Design review of a minibinder against a Verrucomicrobiota response regulator receiver

The starting design was a helical minibinder of 63 residues that rested its second and third helices against the target, a response regulator receiver from Verrucomicrobiota. All structures were computer models, and the effects on binding were predicted from them, not measured.

Target sequence: MNTILLVEDDPACAAMLRTALNTFGHQVVLAPDGKQALRLFDPQSMNVAVVDLMMPEMDGMELIMRLQEREPGVRVIAMTGGGRGKPEAYLRMAERLGAVKSLAKPFPLEALRQAVGECLDA

Starting design: NEEDEEDEKFVKRMARKVANKDFDGITKRDVRRLMRILGRTDDEDLMEALEDILVKALKKMRR

The two are predicted to dock like this:
């Protein structure tokens, strides 16, 4: 069992995703922004982070890099939500910056389960 | 239009800074503007250029 760092500033989305991840068998530490994520990140217990890029856009991208600086083995799953018409560009950037998986909102919760499972198996 | 022309000039300036490895001349405000341009453009060539500029800038601004 591993603890998942979930970085999401929308409380309703955070609650839904935490509940889903708990149901999949994972413990979750929720951070509402990148500053708190870096404060709460514990590389000994957290090998996977799920990061919403649609916090201040630069903050999410910067967070990906900073988590990897602290722990090169951390697997970051990037997610981005609607509002903008071109999620693919943001997801490609996140992957070039080191995210290992990317999910465009809205996504089925099974996609999240699989992405987390694959990151933990790596 | 005038906003698009200003954005093109700005992107060209940033591309030159990246080509010259002048990363100290790229600020967080510049990155935010590049991200905003990326979010609203339909031009695929511009999107590719912006992605390349942004990835290089973000990696080098790590100090």
């Amino acid at each position: 069992m591993n603890t998942i760092l979930l970085v999401e500033d929308d409380p309703a989305c955070a609650a839904m995703l935490r509940t889903a991840l708990n149901t999949f068998g994972h413990q979750v530490v929720l951070a509402p922004d990148g500053k708190q994520a870096l404060r709460l990140f514990d590389p000994q217990s957290m090998n996977v982070a799920v990061v919403d890029l649609m916090m201040p856009e630069m903050d999410g991208m910067e967070l990906i890099m900073r988590l990897q600086e602290r722990e090169p083995g951390v697997r970051v799953i990037a997610m981005t939500g609607g509002g903008r018409g071109k999620p693919e560009a943001y997801l490609r950037m996140a992957e070039r910056l080191g995210a290992v998986k990317s999910l465009a909102k809205p996504f089925p919760l099974e996609a999240l389960r699989q992405a987390v499972g694959e990151c933990l198996d790596a | 239009n005038e906003e698009d022309e200003e954005d093109e000039k700005f992107v060209k300036r940033m591309a030159r800074k990246v080509a010259n490895k002048d990363f100290d001349g790229i600020t967080k405000r510049d990155v935010r503007r590049l991200m905003r341009i990326l979010g609203r453009t339909d031009d695929e060539d511009l999107m590719e250029a912006l992605e390349d500029i942004l990835v290089k800038a973000l990696k080098k601004m790590r100090r």

The binder's Val31, Met35, Leu38, Leu54 and Leu58 covered a largely hydrophobic patch formed by target Met58, Met61, Met65, Ala89, Tyr90, Met93 and Leu97. Salt bridges ringed the patch, joining binder Lys28, Asp42, Glu51, Asp52 and Arg62 to target Glu62, Lys86, Arg92, Arg96 and Glu69, respectively. Every replacement was in the binder, and each mutant was made from and compared with the parent sequence, meaning the best design up to that point.

The first mutant had phenylalanine in place of Lys28, tyrosine in place of Glu51 and arginine in place of Leu54. As far as predicted binding went, the combination was highly detrimental. It removed salt bridges to target Glu62 and Arg92 and put a charge where leucine had touched target Met93. Any of these could have hurt, and the mutant could not be placed reliably on the target.

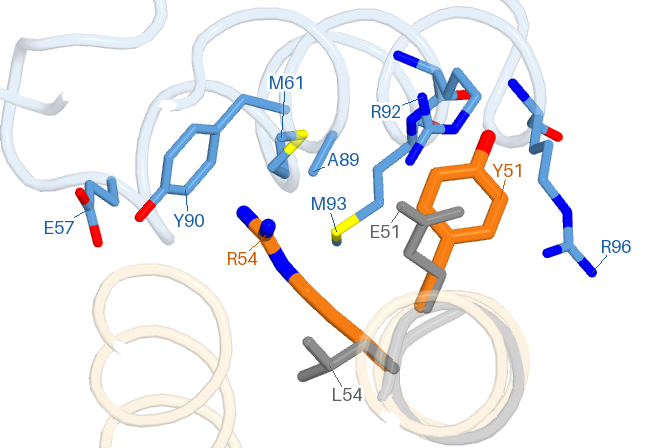
Tyrosine in place of Glu51 and arginine in place of Leu54, laid onto the parent's pose, with old side chains gray, new ones orange and target residues, including Arg92 and Met93, blue. Throughout, dashed lines are the polar contacts of just the one model drawn; the description keeps to bonds found in a majority of the models.

For serine in place of Lys28, glutamine in place of Arg32 and phenylalanine in place of Leu54, the takeaway was that predicted binding deteriorated. Arg32 had made no steady contact, so the likelier causes were the lost bridge to target Glu62 or a bulky ring beside target Met93. The modelled complex was too uncertain to say.

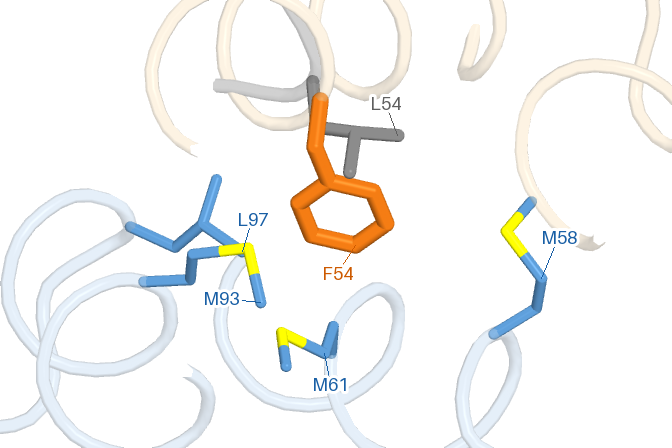
Phenylalanine in place of Leu54, with target Met58, Met61, Met93 and Leu97.

Given arginine in place of Glu51, the binder was expected to bind worse. The glutamate had lain against target Ala89 and Met93 and paired with target Arg92. No dependable pose emerged, but a positive charge here would plausibly be repelled by target Arg92 and Arg96.

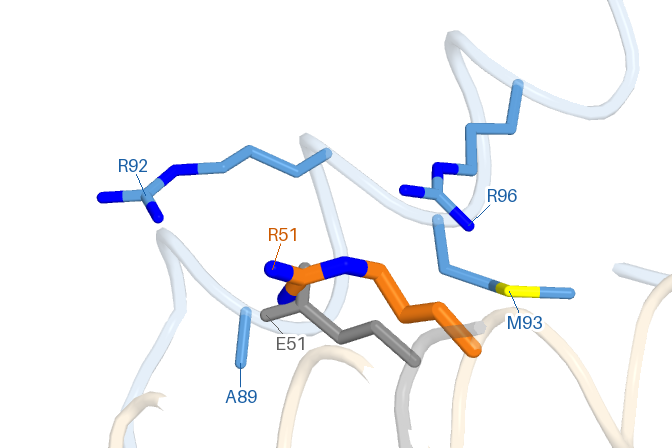
Arginine in place of Glu51, with target Ala89, Arg92, Met93 and Arg96.

Alanine in place of Leu54 was beneficial for predicted binding. Leucine had packed against target Met93, whereas alanine only grazed it. Less contact does not itself explain a gain, though a small side chain may have let the helix settle more comfortably over the methionine. Ala54 entered the parent sequence.

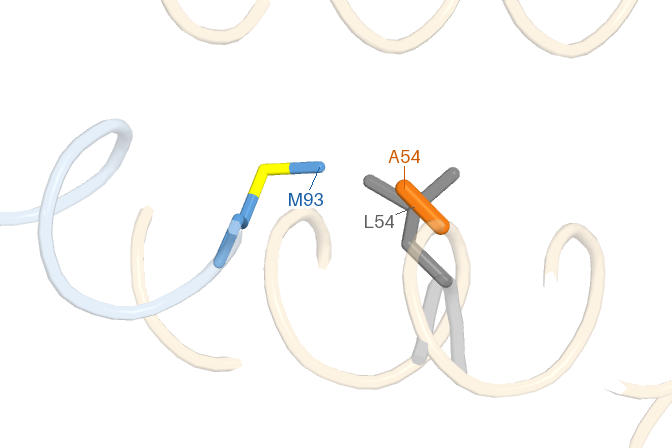
Alanine in place of Leu54, with target Met93.

With methionine in place of Arg62, the upshot was that computed binding held steady. In the current parent's model the arginine only brushed target Arg66, while methionine lay against target Glu62, Met65 and Arg66. The added packing brought no evident advantage, and arginine stayed.

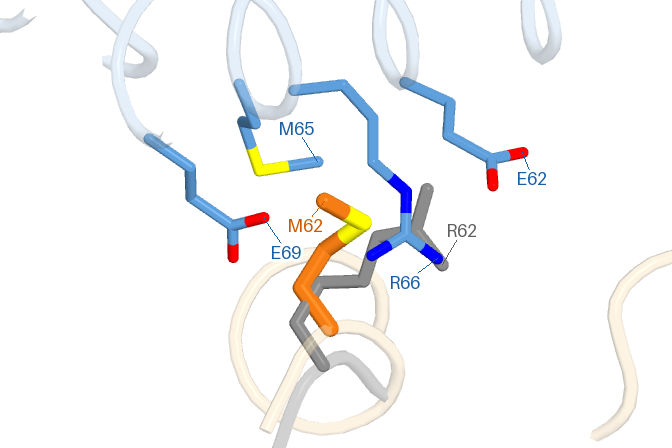
Methionine in place of Arg62, with target Glu62, Met65, Arg66 and Glu69.

A binder given isoleucine in place of Glu51 was predicted to bind better. Isoleucine gave up the salt bridge to target Arg92 but kept the packing against target Arg92 and Met93 and reached target Arg96. A hydrophobic group probably suited the methionine and the arginines' aliphatic stems. Elsewhere, binder Glu44 took over the bridge to Arg92, binder Gly39 gained a backbone hydrogen bond to target Lys86, and binder Met47 met target Ala89, although binder Val55 left target Met93. Ile51 was carried forward with Ala54.

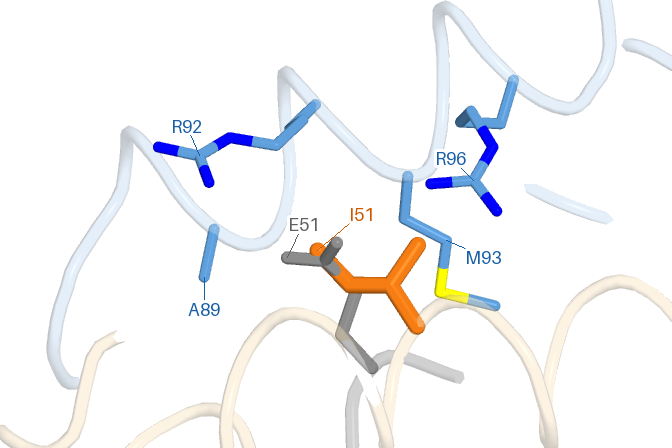
Isoleucine in place of Glu51, with target Ala89, Arg92, Met93 and Arg96.

Isoleucine in place of Glu48, phenylalanine in place of Ile51 and glutamate in place of Asp52 were together very damaging to predicted binding. Glu48 had paired with target Arg92 and Arg96, which isoleucine cannot do, and a ring at position 51 may have crowded target Met93. Without a trustworthy pose, both explanations remained conjecture.

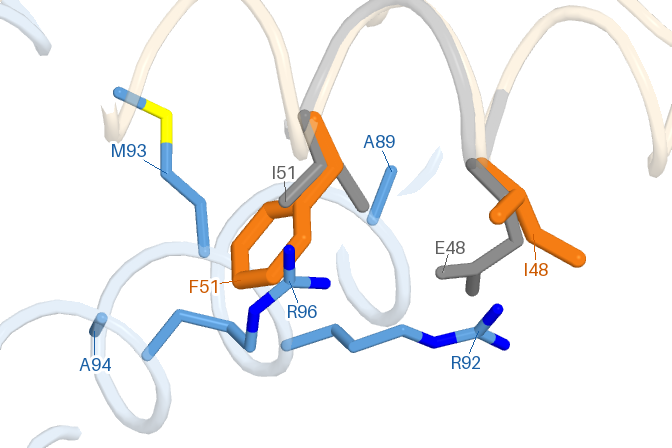
Phenylalanine in place of Ile51 and isoleucine in place of Glu48, laid onto the parent's pose, with target Arg92, Met93 and Arg96.

For methionine in place of Val55, the result was a sharp fall in predicted binding. Valine had fitted against target Arg96 and Leu97. The mutant's placement was uncertain, but so large an effect from one hydrophobic exchange suggested little room for a long side chain.

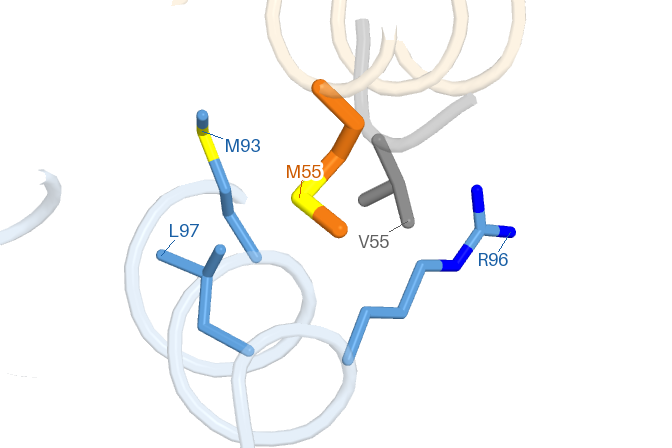
Methionine in place of Val55, with target Met93, Arg96 and Leu97.

With phenylalanine in place of Lys28, proline in place of Asp42 and valine in place of Ile51, the binder was expected to bind far worse. The replacements removed the charged partners of target Glu62 and Lys86 and shortened the side chain over target Met93. Proline might also have distorted the binder's loop, but there was no reliable complex to inspect.

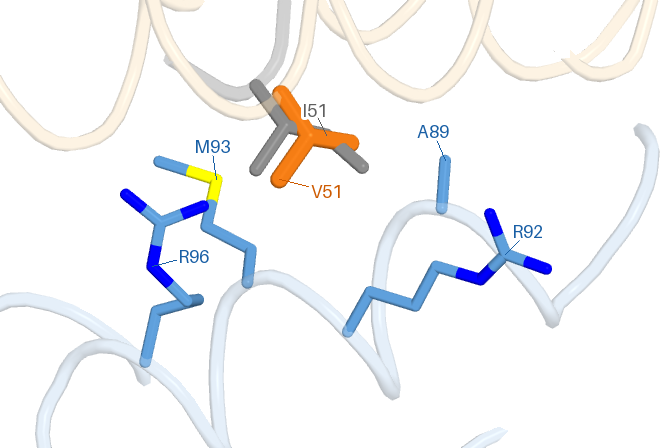
Valine in place of Ile51, with target Ala89, Arg92, Met93 and Arg96.

As far as modelled binding went, isoleucine in place of Val31 was neutral. Valine had touched target Met58, while isoleucine found no consistent partner, and binder Val55 lost contact with target Arg96. Those contacts seemed dispensable, but the parent sequence was left as it was.

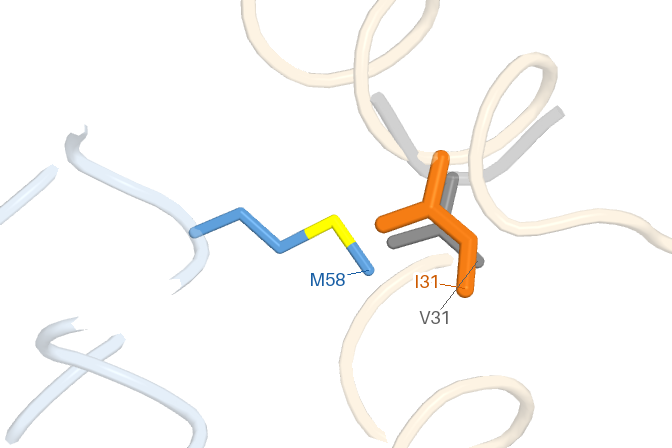
Isoleucine in place of Val31, with target Met58.

The next mutant had glutamate in place of Asp42, aspartate in place of Glu44 and isoleucine in place of Val55. The takeaway was weaker predicted binding. Glu42 touched target Lys86 without the former salt bridge, and the shorter Asp44 no longer reached target Arg92. Ile55 added contact with target Met93, while binder Met35 lost target Met58. The reach of the acids may have mattered as well as their charge, though no replacement was isolated.

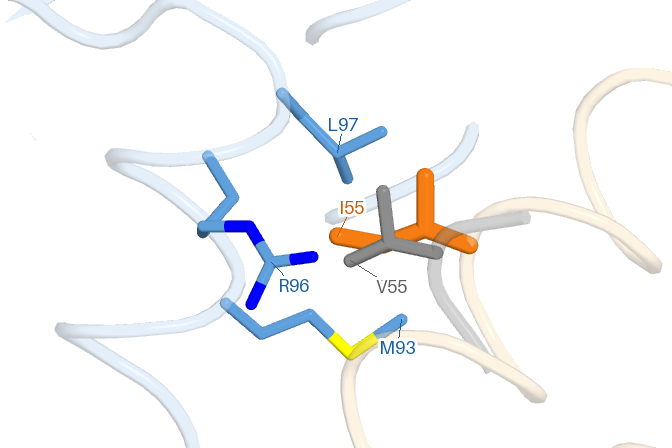
Isoleucine in place of Val55, with target Met93, Arg96 and Leu97.

Given glycine in place of Ala54, the binder was predicted to bind much as before. Alanine packed against target Met93 in this parent, and glycine hardly reached it. Some packing elsewhere against target Met58, Arg92 and Arg96 also lapsed. The result fitted the idea that position 54 needed little bulk, and alanine was retained.

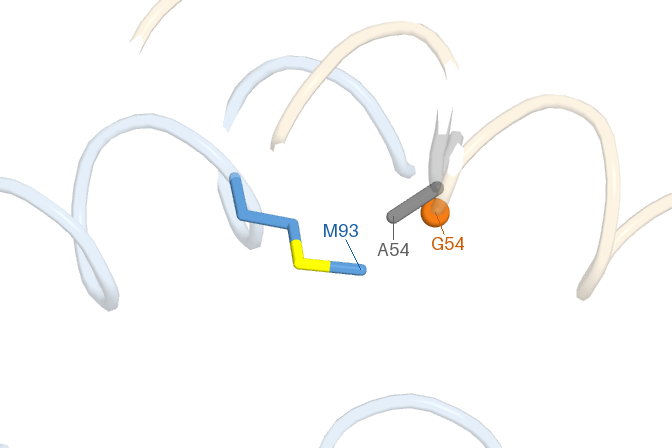
Glycine in place of Ala54, with target Met93.

Alanine in place of Lys28 was neutral in terms of predicted binding and was not adopted. It still touched target Met58 but could not pair with target Glu62, while binder Val55 regained target Met93. Losing this bridge therefore seemed unlikely to account by itself for the earlier mutants that altered Lys28.

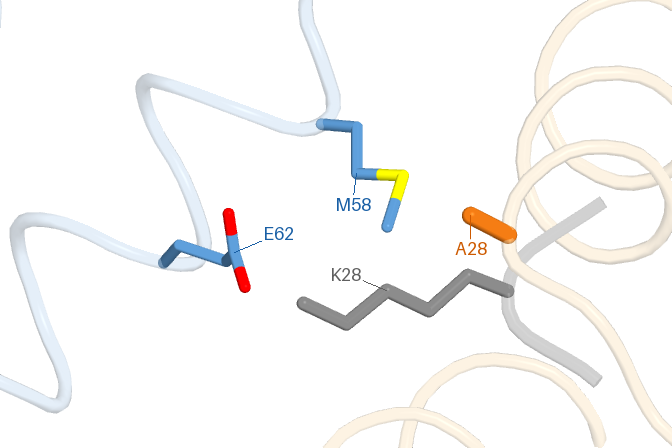
Alanine in place of Lys28, with target Met58 and Glu62.

For aspartate in place of Glu48, the finding was that computed binding hardly moved. The shorter acid kept the salt bridge to target Arg92 but lost its packing there and its bridge to target Arg96. Pairing with Arg92 apparently sufficed, though the parent sequence kept glutamate.

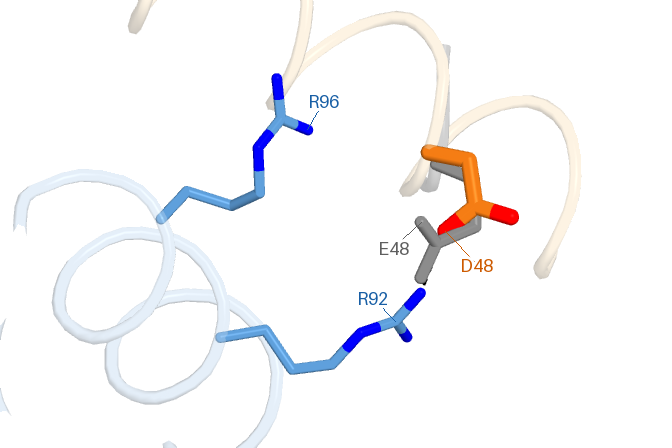
Aspartate in place of Glu48, with target Arg92 and Arg96.

Once given tryptophan in place of Gly39 and asparagine in place of both Thr41 and Asp42, the binder was expected to bind worse. Tryptophan kept the backbone hydrogen bond to target Lys86 and spread over target Met54, Gly85, Lys86, Pro87 and Tyr90. Position 41 still only skimmed that lysine, and Asn42 offered it a hydrogen bond instead of a salt bridge. Binder Arg32 also lost a contact with target Met58. The missing charge, or the cost of accommodating the ring, may have outweighed the new packing.

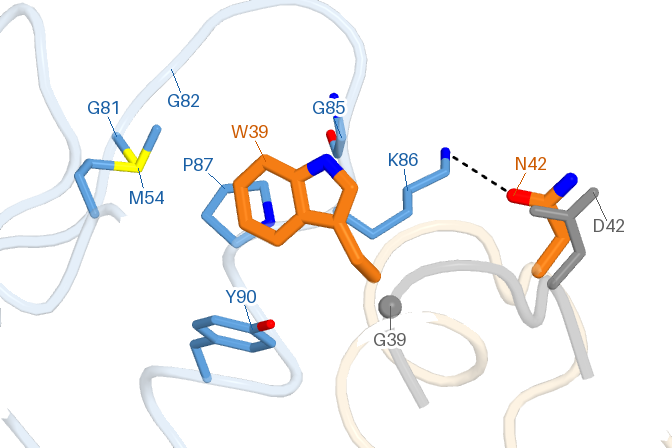
Tryptophan in place of Gly39 and asparagine in place of Asp42, with target Met54, Gly85, Lys86, Pro87 and Tyr90.

Tryptophan in place of Arg62 was detrimental to modelled binding. In this parent, arginine lay along target Met65 and Arg66 and paired with target Glu69. Tryptophan covered target Glu62, Met65 and Arg66 without that bridge, and binder Leu58 shifted from target Met65 to Met93. Since uncharged methionine had been tolerated in an earlier parent, the ring's bulk seemed a likelier cause than lost charge alone.

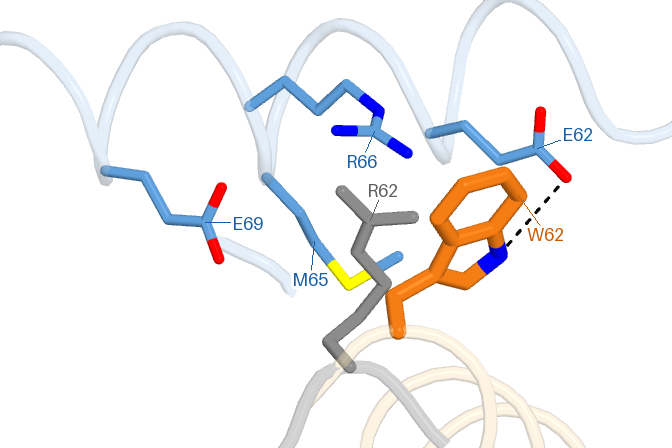
Tryptophan in place of Arg62, with target Glu62, Met65, Arg66 and Glu69.

With tyrosine in place of Met35, asparagine in place of Leu38 and tyrosine in place of Ile51, the upshot was a steep decline in predicted binding. Met35 had nestled among target Met58, Met61, Tyr90 and Met93, and Leu38 had covered target Ala89 and Tyr90. Rigid rings and a polar amide probably fitted this hydrophobic centre poorly, although the mutant's own contacts could not be established.

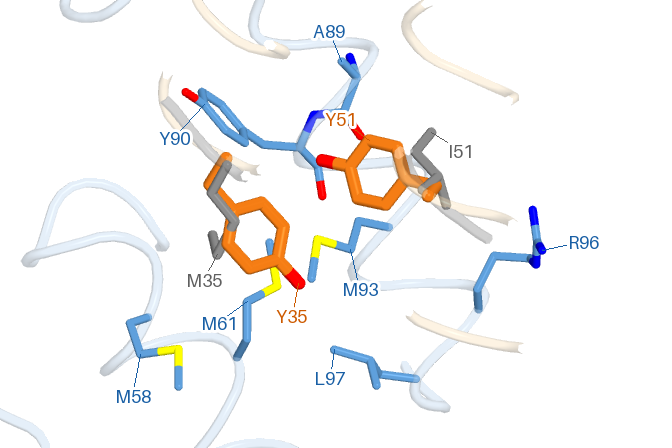
Tyrosines in place of Met35 and Ile51, laid onto the parent's pose, with target Met58, Met61, Tyr90, Met93 and Arg96.

A binder carrying arginine in place of Lys28, phenylalanine in place of Glu44 and serine in place of Ile51 was predicted to bind far worse. No credible pose was found. Arginine preserved the charge at position 28, so suspicion fell on the loss of Glu44's bridge to target Arg92 and of Ile51's hydrophobic cover over target Met93.

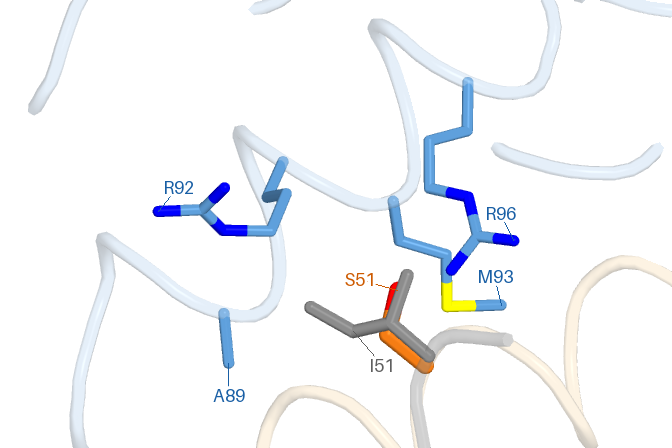
Serine in place of Ile51, with target Ala89, Arg92, Met93 and Arg96.

Asparagine in place of Glu3, leucine in place of Ile37 and glutamine in place of Met47 were together beneficial for predicted binding, and all were kept. Positions 3 and 37 had no steady target contact before or after. Glutamine preserved methionine's packing against target Ala89 and added a hydrogen bond to target Arg92. That arginine lost its bridge to binder Glu44 and its packing with binder Glu48 and Ile51, while binder Val55 gained target Met93. The new hydrogen bond was a plausible contributor, but it was not tested alone.

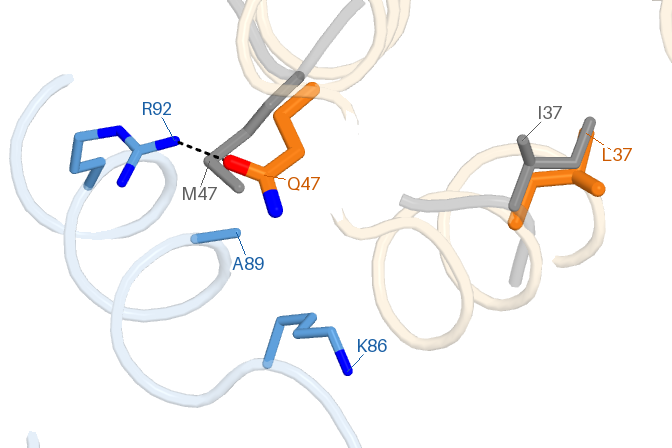
Glutamine in place of Met47 and leucine in place of Ile37, with target Lys86, Ala89 and Arg92.

This mutant was the best design overall, differing from the start by Asn3, Leu37, Gln47, Ile51 and Ala54. Its interface was modelled with confidence, and it was predicted to bind far better than the starting design.

Final design: NENDEEDEKFVKRMARKVANKDFDGITKRDVRRLMRLLGRTDDEDLQEALIDIAVKALKKMRR

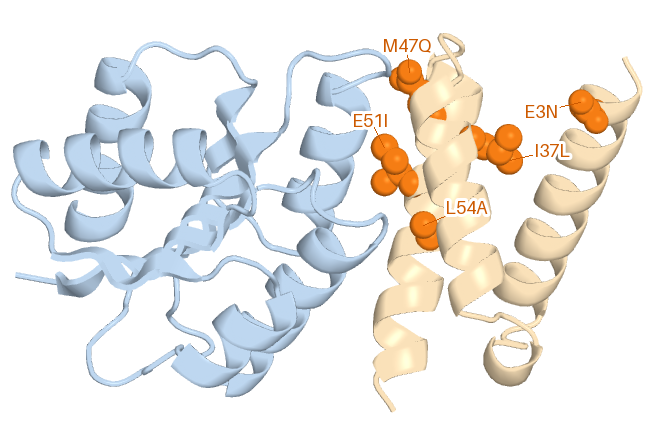
The whole final complex, with the target pale blue, the binder pale orange and the side chains that differ from the start as orange spheres.

The predictions favored a hydrophobic centre of modestly sized side chains over the target's methionine-rich patch. Binder Met35, Leu38 and Leu58 supplied much of that packing, although none was varied alone. The clearest preferences lay around target Met93: isoleucine at binder position 51, a small residue such as alanine at 54, and compact valine at 55. At the rim, the favored design offered Asp42 to target Lys86, Gln47 to target Arg92, and an acid at 48 to the same arginine. Binder positions 28, 31 and 62 tolerated alanine, isoleucine and methionine, respectively. Single replacements argued against arginine at 51, methionine at 55 and tryptophan at 62. Combined replacements cautioned, less directly, against aromatic rings at 35, 39, 51 or 54, polar residues in the centre, and giving up the salt bridge to target Lys86.